The target is the chaperone NapD from Coriobacteriia, and the site is a patch of helix, strand and loop approached by an antibody Fv.

Target sequence: MVISSLVVNAVADKASTAAEALAAIPGVEVHGCEEGKIVVTIEAETSVESHDIAATFMDIEGVYGVGLVYFNFEDDPTVNPSRVSGDRSPAE

Starting Fv: VH: QVQLVQSGAEVKKPGASVKVSCKASGYTFTDSAINWVRQAPGQGLEWMGEIRPESGETYYDEKFQGRVTMTRDTSISTAYMELSRLRSDDTAVYYCARLNRYQGYGLDYWGQGTTVTVSS VL: DIQMTQSPSFLSASVGDRVTITCRASQSVLKAVAWYQQKPEKAPKRLIYKASKSDSGVPSRFSGSGSGTEFTLTISSLQPEDFATYYCQQDYGGTSTFGQGTKLEIK

The two are predicted to dock like this:
């Protein structure tokens, strides 16, 4: 069992439809959608399966970015917190 | 016709700042992001950062964090990149390029480049 | 940062040859890879996006493939106008990076 957290970036006028498409994928849950940033989790049996599911996100209409986000909630010391909420290298 | 037109060449001394402009036309400026990429003489492409014109939200490569500021003025469809505390190894061609959010990944249109020379 | 290691750095080939350039990502980038052609004194031009999709107007001899960590750009029959420097770029996860480039020269 592997749980992965991702931010899917979609253009504003496609974001609601993209979120619906994501939610329809088995093992995928949508946890929020703000200003085209769609937070999802993937629950899969293996890392390979999780990767294959995530690769399908790139083909969803209006999606222009998929970024690995891992929330560092003290119970997983391997997480890189600079990736939270799909942010790229923050300005300051 | 999508077009990105950049400001002209700059010559600077170490310690100065430079601000390069990138004027977009032929598309709705707020529908795409603007990336900045530089290339030192004889070197490869180096990604610097991205600005999203609709929100002004910015993302920087950690190498430039603290020295780079990307801004935009949506009323004139123009993005800006400012690099401070210049060093001789900042001598490069600086490109702006469009991320077309409807096609997705990669930079489909590029400005002509702005040569910045930093010399003592 | 996700590293993109491009190989070879330099390639010499003849008109008509099949040429393959590879990029390896230090971690999976799914299909978030683009390929660029750059001629001297010019801005780069995108050829391929989403690992395998061709831009409008790109000759059919250019193709891309790969997913995850291994990506290739193939020129099926090299033409004189194809000699240039080629770059891969990943745009997965908060930052973007380019490969080091492959300079393709015609024998």
């Amino acid at each position: 069992m592997v749980i992965s957290s991702l931010v899917v970036n979609a253009v504003a006028d496609k974001a609601s439809t993209a979120a619906e498409a994501l939610a329809a994928i088995p093992g995928v849950e949508v946890h929020g959608c703000e200003e085209g940033k769609i937070v999802v989790t993937i629950e899969a049996e293996t890392s390979v399966e999780s990767h294959d599911i995530a690769a399908t996100f790139m083909d969803i209409e209006g999606v222009y970015g998929v970024g690995l986000v891992y929330f560092n909630f003290e119970d997983d010391p391997t997480v890189n917190p600079s990736r939270v909420s799909g942010d790229r290298s923050p300005a300051e | 016709q999508v077009q990105l037109v950049q400001s002209g060449a700059e010559v600077k001394k170490p310690g100065a700042s430079v601000k390069v402009s990138c004027k977009a036309s032929g598309y709705t400026f707020t529908d795409s992001a603007i990336n900045w990429v530089r290339q030192a003489p004889g070197q490869g492409l180096e990604w610097m950062g991205e600005i999203r014109p609709e929100s002004g939200e910015t993302y920087y490569d950690e190498k430039f964090q603290g020295r780079v500021t990307m801004t935009r003025d949506t009323s004139i469809s123009t993005a800006y990149m400012e690099l401070s505390r210049l060093r001789s190894d900042d001598t490069a061609v600086y490109y702006c390029a469009r991320l077309n959010r409807y096609q997705g990944y990669g930079l489909d249109y590029w400005g002509q480049g702005t040569t910045v020379t930093v010399s003592s | 940062d996700i590293q993109m290691t491009q190989s070879p750095s330099f390639l010499s080939a003849s008109v008509g040859d099949r040429v393959t350039i590879t990029c390896r990502a230090s971690q999976s980038v799914l299909k978030a890879v683009a390929w660029y052609q750059q001629k001297p004194e010019k801005a780069p031009k995108r050829l391929i996006y989403k690992a395998s999709k061709s831009d409008s107007g790109v000759p059919s001899r250019f193709s891309g493939s790969g997913s995850g960590t291994e990506f290739t750009l193939t020129i099926s029959s090299l033409q004189p106008e194809d000699f240039a420097t080629y770059y891969c770029q990943q745009d997965y996860g908060g930052t973007s990076t380019f490969g080091q480039g492959t300079k393709l020269e015609i024998k």

The site includes NapD's helical His51, Ala54, Ala55 and Met58, the strand from Tyr64 to Leu68, and Asn9, Val11, Asp13 and Lys37. Binder residues are marked heavy or light, and unmarked residues are NapD's. Numbering is sequential along each chain. Nothing here was measured: the structures and all effects on binding are a model's predictions.

## Mutant 1

Heavy Arg101→Val and heavy Tyr105→Ile alter CDR-H3, where the arginine hydrogen-bonds to and rests on Tyr64, and the tyrosine covers Met58, Tyr64 and Gly65. Predicted binding is far weaker, with no reliable pose, so the starting design remains the parent. Short, branched side chains may cover this surface poorly.

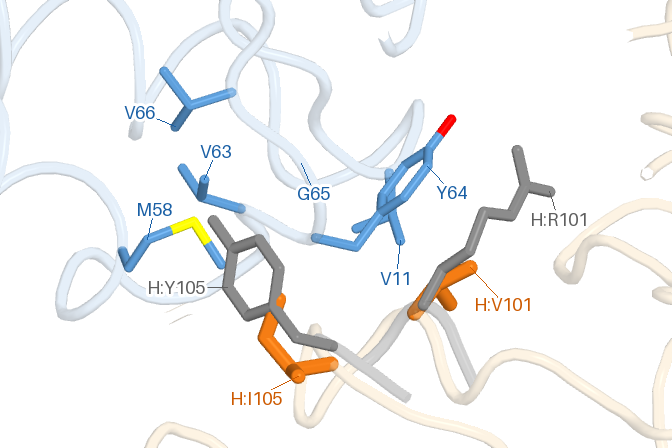
Heavy Arg101→Val and Tyr105→Ile near Met58 and Tyr64, with old side chains gray, new ones orange and target residues blue. In every panel, a dashed line is a polar contact in that particular model; the discussion ignores those that don't recur across predictions.

## Mutant 2

Heavy Arg52→Tyr removes a positive charge near Lys37, and light Lys31→Leu replaces a side chain lying against Met58. This mutant underperforms in silico and cannot be placed confidently. Any relief of charge repulsion seems to be outweighed.

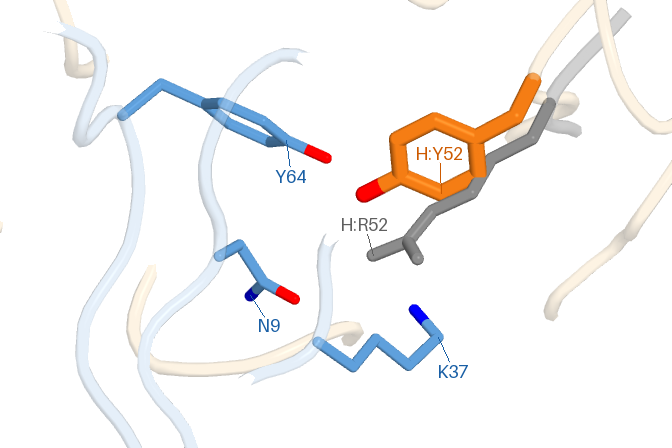
Heavy Arg52→Tyr near Asn9, Lys37 and Tyr64.

## Mutant 3

Heavy Arg101→Tyr changes a partner of Tyr64, while heavy Tyr102→Phe takes the hydroxyl from a residue that touches Val11 and hydrogen-bonds to Asp13. Modelled binding is much weaker. The pose is uncertain, though losing the Asp13 bond could contribute.

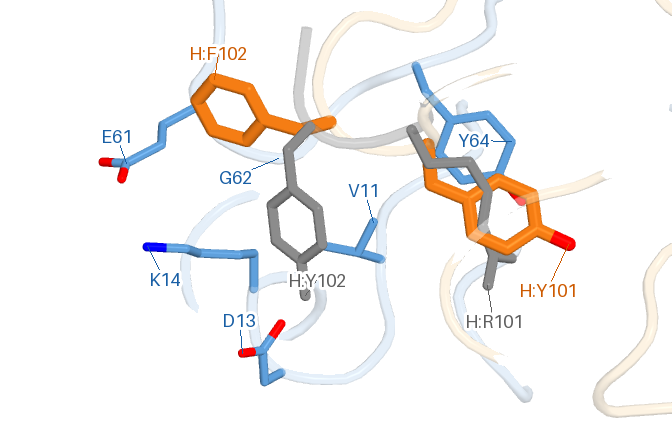
Heavy Arg101→Tyr and Tyr102→Phe, laid onto the parent's pose near Val11, Asp13 and Tyr64.

## Mutant 4

The changes are heavy Leu99→Ile, light Tyr92→Asp and light Thr95→Trp. The leucine grazes Tyr64, the tyrosine lies along Val66, Gly67 and Leu68, and the threonine has no lasting contact. Predicted binding is about the same, and the parent stays.

In a shifted pose, light Asp92 makes a backbone hydrogen bond with Val66, while the other two new residues find no steady partner. Heavy Arg52 gains a hydrogen bond to Tyr64 and light Lys50 a salt bridge with Asp59, perhaps offsetting the lost packing.

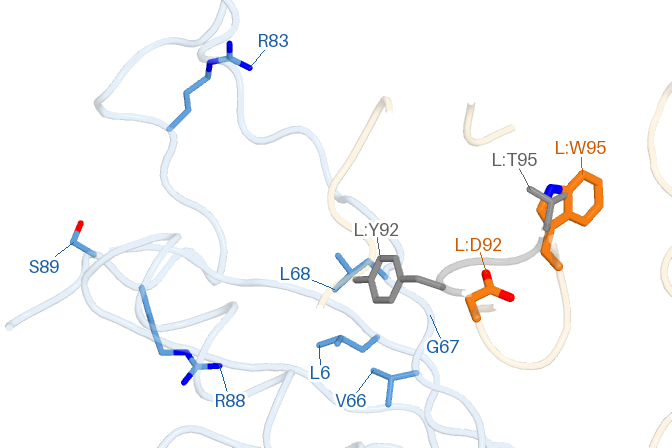
Light Tyr92→Asp and Thr95→Trp with Val66, Leu68 and Arg88.

## Mutant 5

Heavy Arg52→Trp puts a large ring near Lys37, and light Leu30→Asn replaces a leucine nestled among His51, Ala54, Ala55, Met58 and Val66. The pair underperforms badly in silico, leaving no dependable pose. A polar amide probably suits that largely nonpolar patch poorly, though the tryptophan may also cost something.

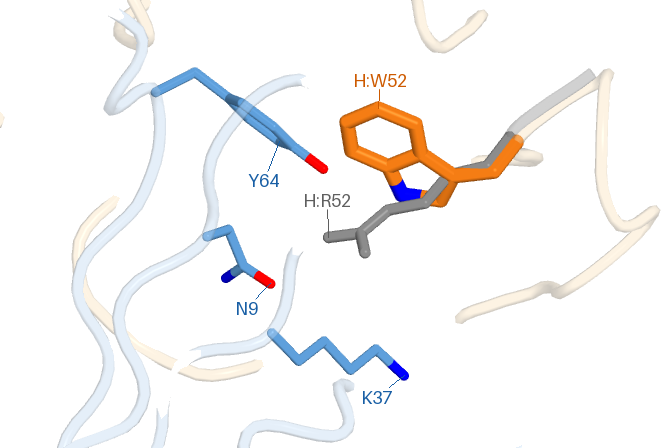
Heavy Arg52→Trp, laid onto the parent's pose near Lys37 and Tyr64.

## Mutant 6

Heavy Glu57→Gln neutralizes the salt-bridge partner of Lys37, while light Lys31→Val and light Ala32→Leu change two residues touching Met58. Far weaker binding is predicted, and the complex is poorly defined. Either the missing charge or crowding at Met58 could be responsible.

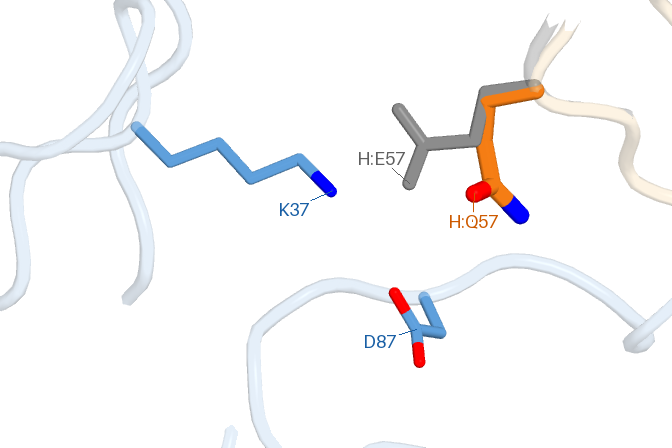
Heavy Glu57→Gln, laid onto the parent's pose with Lys37 and Asp87.

## Mutant 7

Light Leu30→Trp enlarges the residue facing the His51 helix, and light Tyr92→Phe trims the one lying along Val66 to Leu68. Predicted binding is weaker. There is no trustworthy pose, but tryptophan may be too bulky here.

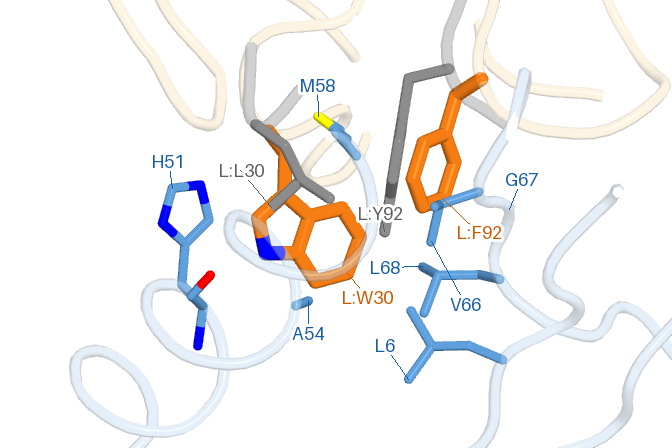
Light Leu30→Trp and Tyr92→Phe near His51, Met58, Val66 and Leu68.

## Mutant 8

Heavy Tyr59→Trp replaces a hydrogen-bond partner of Lys37, and light Gly93→Val adds a side chain where glycine skims Val66 to Leu68. The mutant underperforms in silico. Its placement is too uncertain for contacts to explain why.

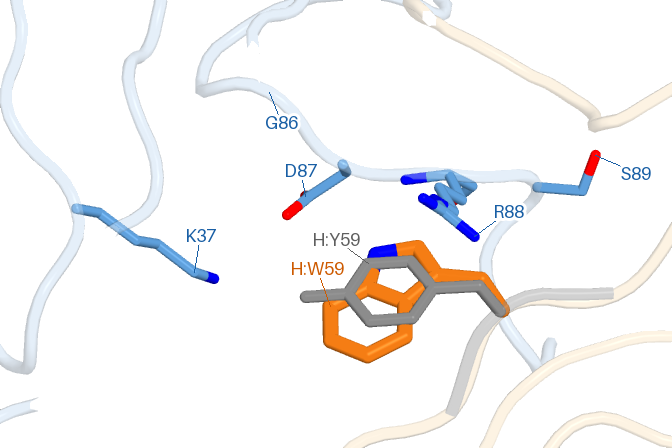
Heavy Tyr59→Trp, laid onto the parent's pose with Lys37 and Gly86 to Ser89.

## Mutant 9

Heavy Arg101→Leu and heavy Tyr105→Phe change two residues resting on Tyr64, and light Gly93→Asn changes the glycine beside the strand. Predicted binding is far stronger, and this becomes the parent.

The pose shifts. Heavy Leu101 lies against Tyr64, and heavy Phe105 adds Val63 to the tyrosine's contacts. Light Asn93 pairs backbone to backbone with Val66 and hydrogen-bonds to Ser85 and the backbones of Leu68 and Gly86. Heavy Arg52 now hydrogen-bonds to Tyr64, while heavy Glu57 and heavy Tyr59 release Lys37. Nonpolar packing and backbone pairing plausibly both help, but no single change can be credited.

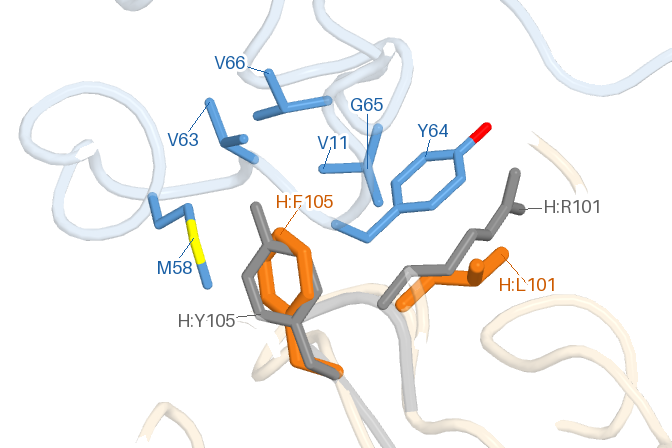
Heavy Arg101→Leu and Tyr105→Phe near Met58, Val63 and Tyr64.

## Mutant 10

Heavy Phe105→Tyr restores a hydroxyl beside Met58 and Val63, and light Leu30→Gln makes the helix contact polar. In silico, this falls far below its parent, with no convincing pose. Both changes may push polar groups against nonpolar surface.

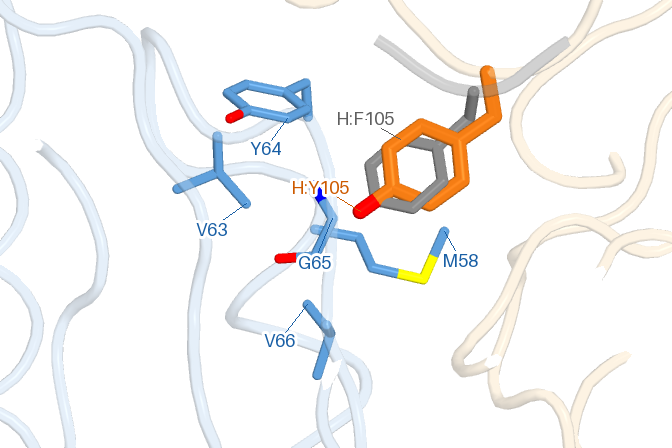
Heavy Phe105→Tyr, laid onto the parent's pose near Met58, Val63 and Tyr64.

## Mutant 11

Heavy Arg52→Phe replaces the arginine that touches and hydrogen-bonds to Tyr64, and light Gly94→His replaces a glycine brushing Gly86 and Arg88. The mutant outperforms in silico, and both changes carry forward. Heavy Phe52 rests on Tyr64, while light His94 only grazes Asn9. An uncharged ring may suit Tyr64 better, though the histidine's share is unknown.

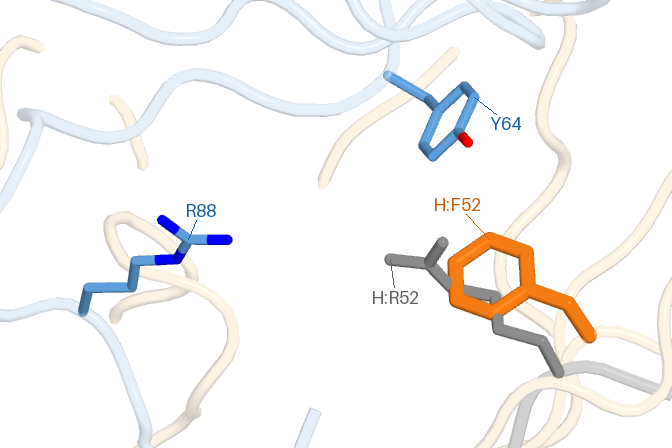
Heavy Arg52→Phe with Tyr64 and Arg88.

## Mutant 12

Heavy Thr58→Gln changes a marginal contact with Ala91 and Glu92, and heavy Phe105→Asn removes the ring covering Met58 and Val63 to Gly65. Binding is predicted to weaken. The glutamine makes no steady contact and the asparagine hardly reaches Met58 and Tyr64, so lost packing is the likely cause.

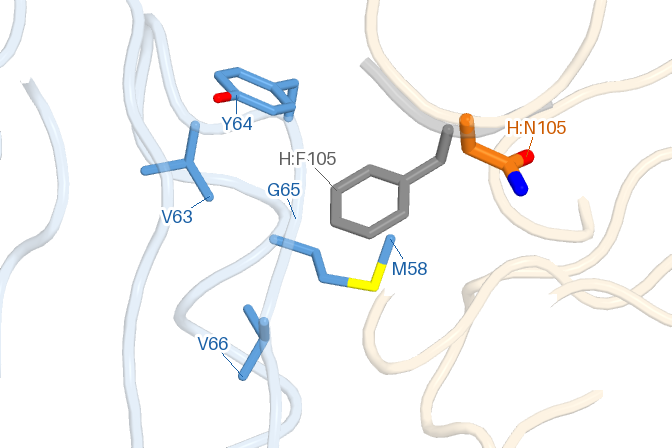
Heavy Phe105→Asn near Met58, Val63 and Tyr64.

## Mutant 13

Heavy Leu101→Ile reshapes a Tyr64 contact, and light Asn93→Thr replaces a residue that, in this parent, only brushes Val66 to Leu68 and Arg88. The result underperforms by a wide margin in silico.

The isoleucine touches Val11 and Tyr64, and the threonine grazes Val66. Heavy Phe105 loses Val63, and light Leu30 packs against Met58 in place of light Lys50. Branching near the backbone may disturb the loops, but these modest differences hardly explain so large a drop.

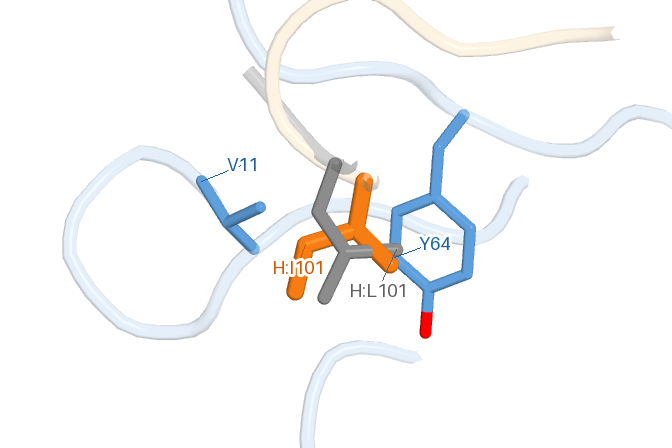
Heavy Leu101→Ile with Val11 and Tyr64.

## Mutant 14

Light Ser28→Ile enlarges a residue that scarcely reaches His51, and light Tyr92→Leu replaces the ring along Val66 to Leu68. Stronger binding is predicted, making this the parent.

Light Ile28 sits against His51 and Leu68. Light Leu92 contacts Val66 and Leu68 and forms a backbone hydrogen bond with Val66, while light Asn93 gains a hydrogen bond to Asn9 and packing against Val66. The two aliphatic side chains may together enclose Leu68 more snugly.

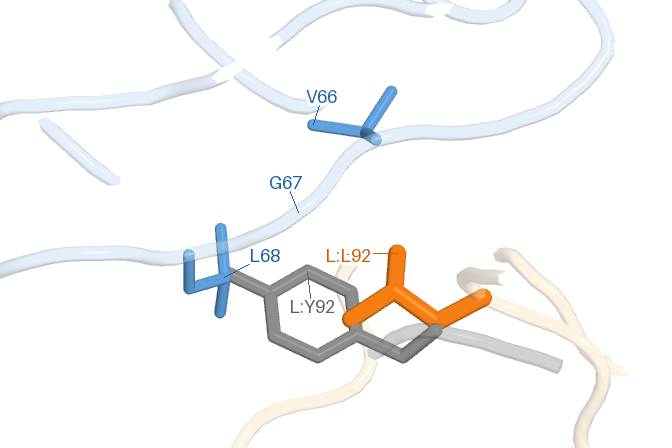
Light Tyr92→Leu with Val66, Gly67 and Leu68.

## Mutant 15

Heavy Tyr102→Arg replaces a residue that lies against Val11, Asp13 and Lys14 and hydrogen-bonds to Asp13 and, through its backbone, Gly62. Heavy Gly104→Phe adds bulk where glycine skims Val63 and Tyr64. Predicted binding is much weaker.

The phenylalanine reaches Gly62 and Val63, but the arginine holds no steady contact. Light Ile28 and light Leu30 both lose His51, with the former now touching Phe71 and Phe73. Losing the tyrosine's contacts probably outweighs the new ones.

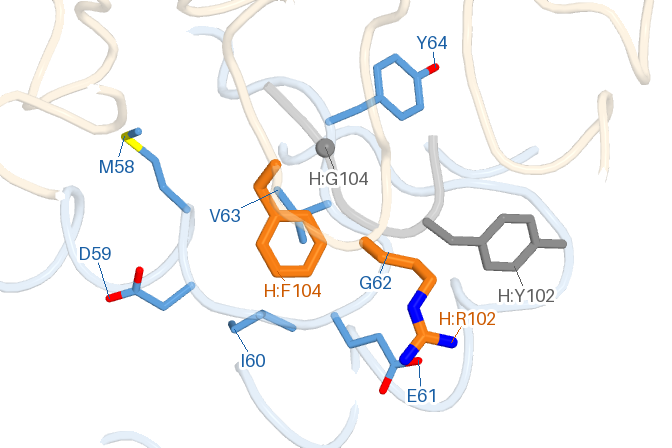
Heavy Tyr102→Arg and Gly104→Phe with the stretch from Met58 to Tyr64.

## Mutant 16

Heavy Phe52→Tyr and heavy Leu101→Asn add polarity to two residues resting on Tyr64. This mutant underperforms in silico. Both still touch Tyr64, and the asparagine also reaches Val11, so the contacts alone do not explain it. Partly burying polar groups may be the cost.

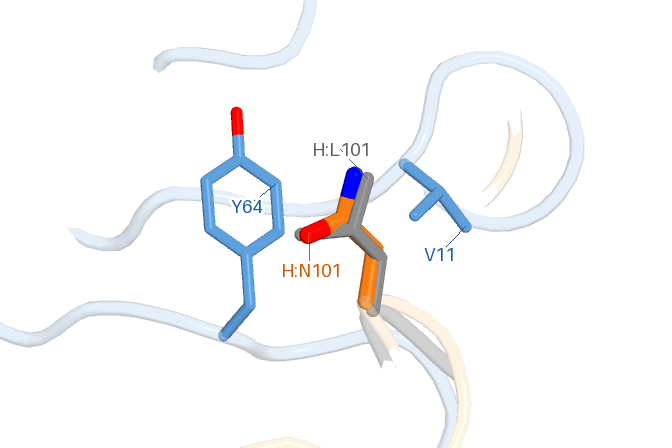
Heavy Leu101→Asn with Val11 and Tyr64.

## What NapD wants from a binder

Mutant 14 is the best design, with far stronger predicted binding than the start. It carries heavy Arg52→Phe, Arg101→Leu and Tyr105→Phe, plus light Ser28→Ile, Tyr92→Leu, Gly93→Asn and Gly94→His, and its interface is modelled with confidence.

Final Fv: VH: QVQLVQSGAEVKKPGASVKVSCKASGYTFTDSAINWVRQAPGQGLEWMGEIFPESGETYYDEKFQGRVTMTRDTSISTAYMELSRLRSDDTAVYYCARLNLYQGFGLDYWGQGTTVTVSS VL: DIQMTQSPSFLSASVGDRVTITCRASQIVLKAVAWYQQKPEKAPKRLIYKASKSDSGVPSRFSGSGSGTEFTLTISSLQPEDFATYYCQQDLNHTSTFGQGTKLEIK

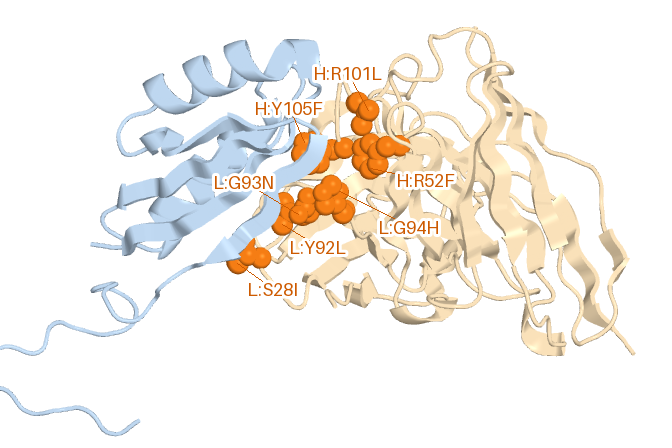
The final complex, with NapD pale blue, the Fv pale orange and side chains that differ from the start as orange spheres.

Because changes always came in groups, preferences at single positions are inferences. On the heavy chain, the predictions favor nonpolar side chains around NapD's Tyr64: phenylalanine at 52 and 105, and leucine at 101. They also favor keeping heavy Tyr102, which combines packing with a hydrogen bond to Asp13.

On the light chain, they favor aliphatic residues at 28, 30 and 92 against the His51 helix, Val66 and Leu68, and a small residue at 32 beside Met58. Polar contacts complete the interface: light Leu92 pairs with the Val66 backbone, light Asn93 bonds to Asn9, light Lys31 forms a salt bridge with Asp59, and light Lys50 bonds to the Met58 backbone. The original bonds to Lys37 appear dispensable in this pose.

The predictions argue against polar or oversized residues at light 30, against polar or smaller ones at heavy 105, and against replacing heavy Tyr102. Tyrosine or tryptophan at heavy 52, and β-branched residues at heavy 101 or light 93, appear only in mutants with weaker predicted binding.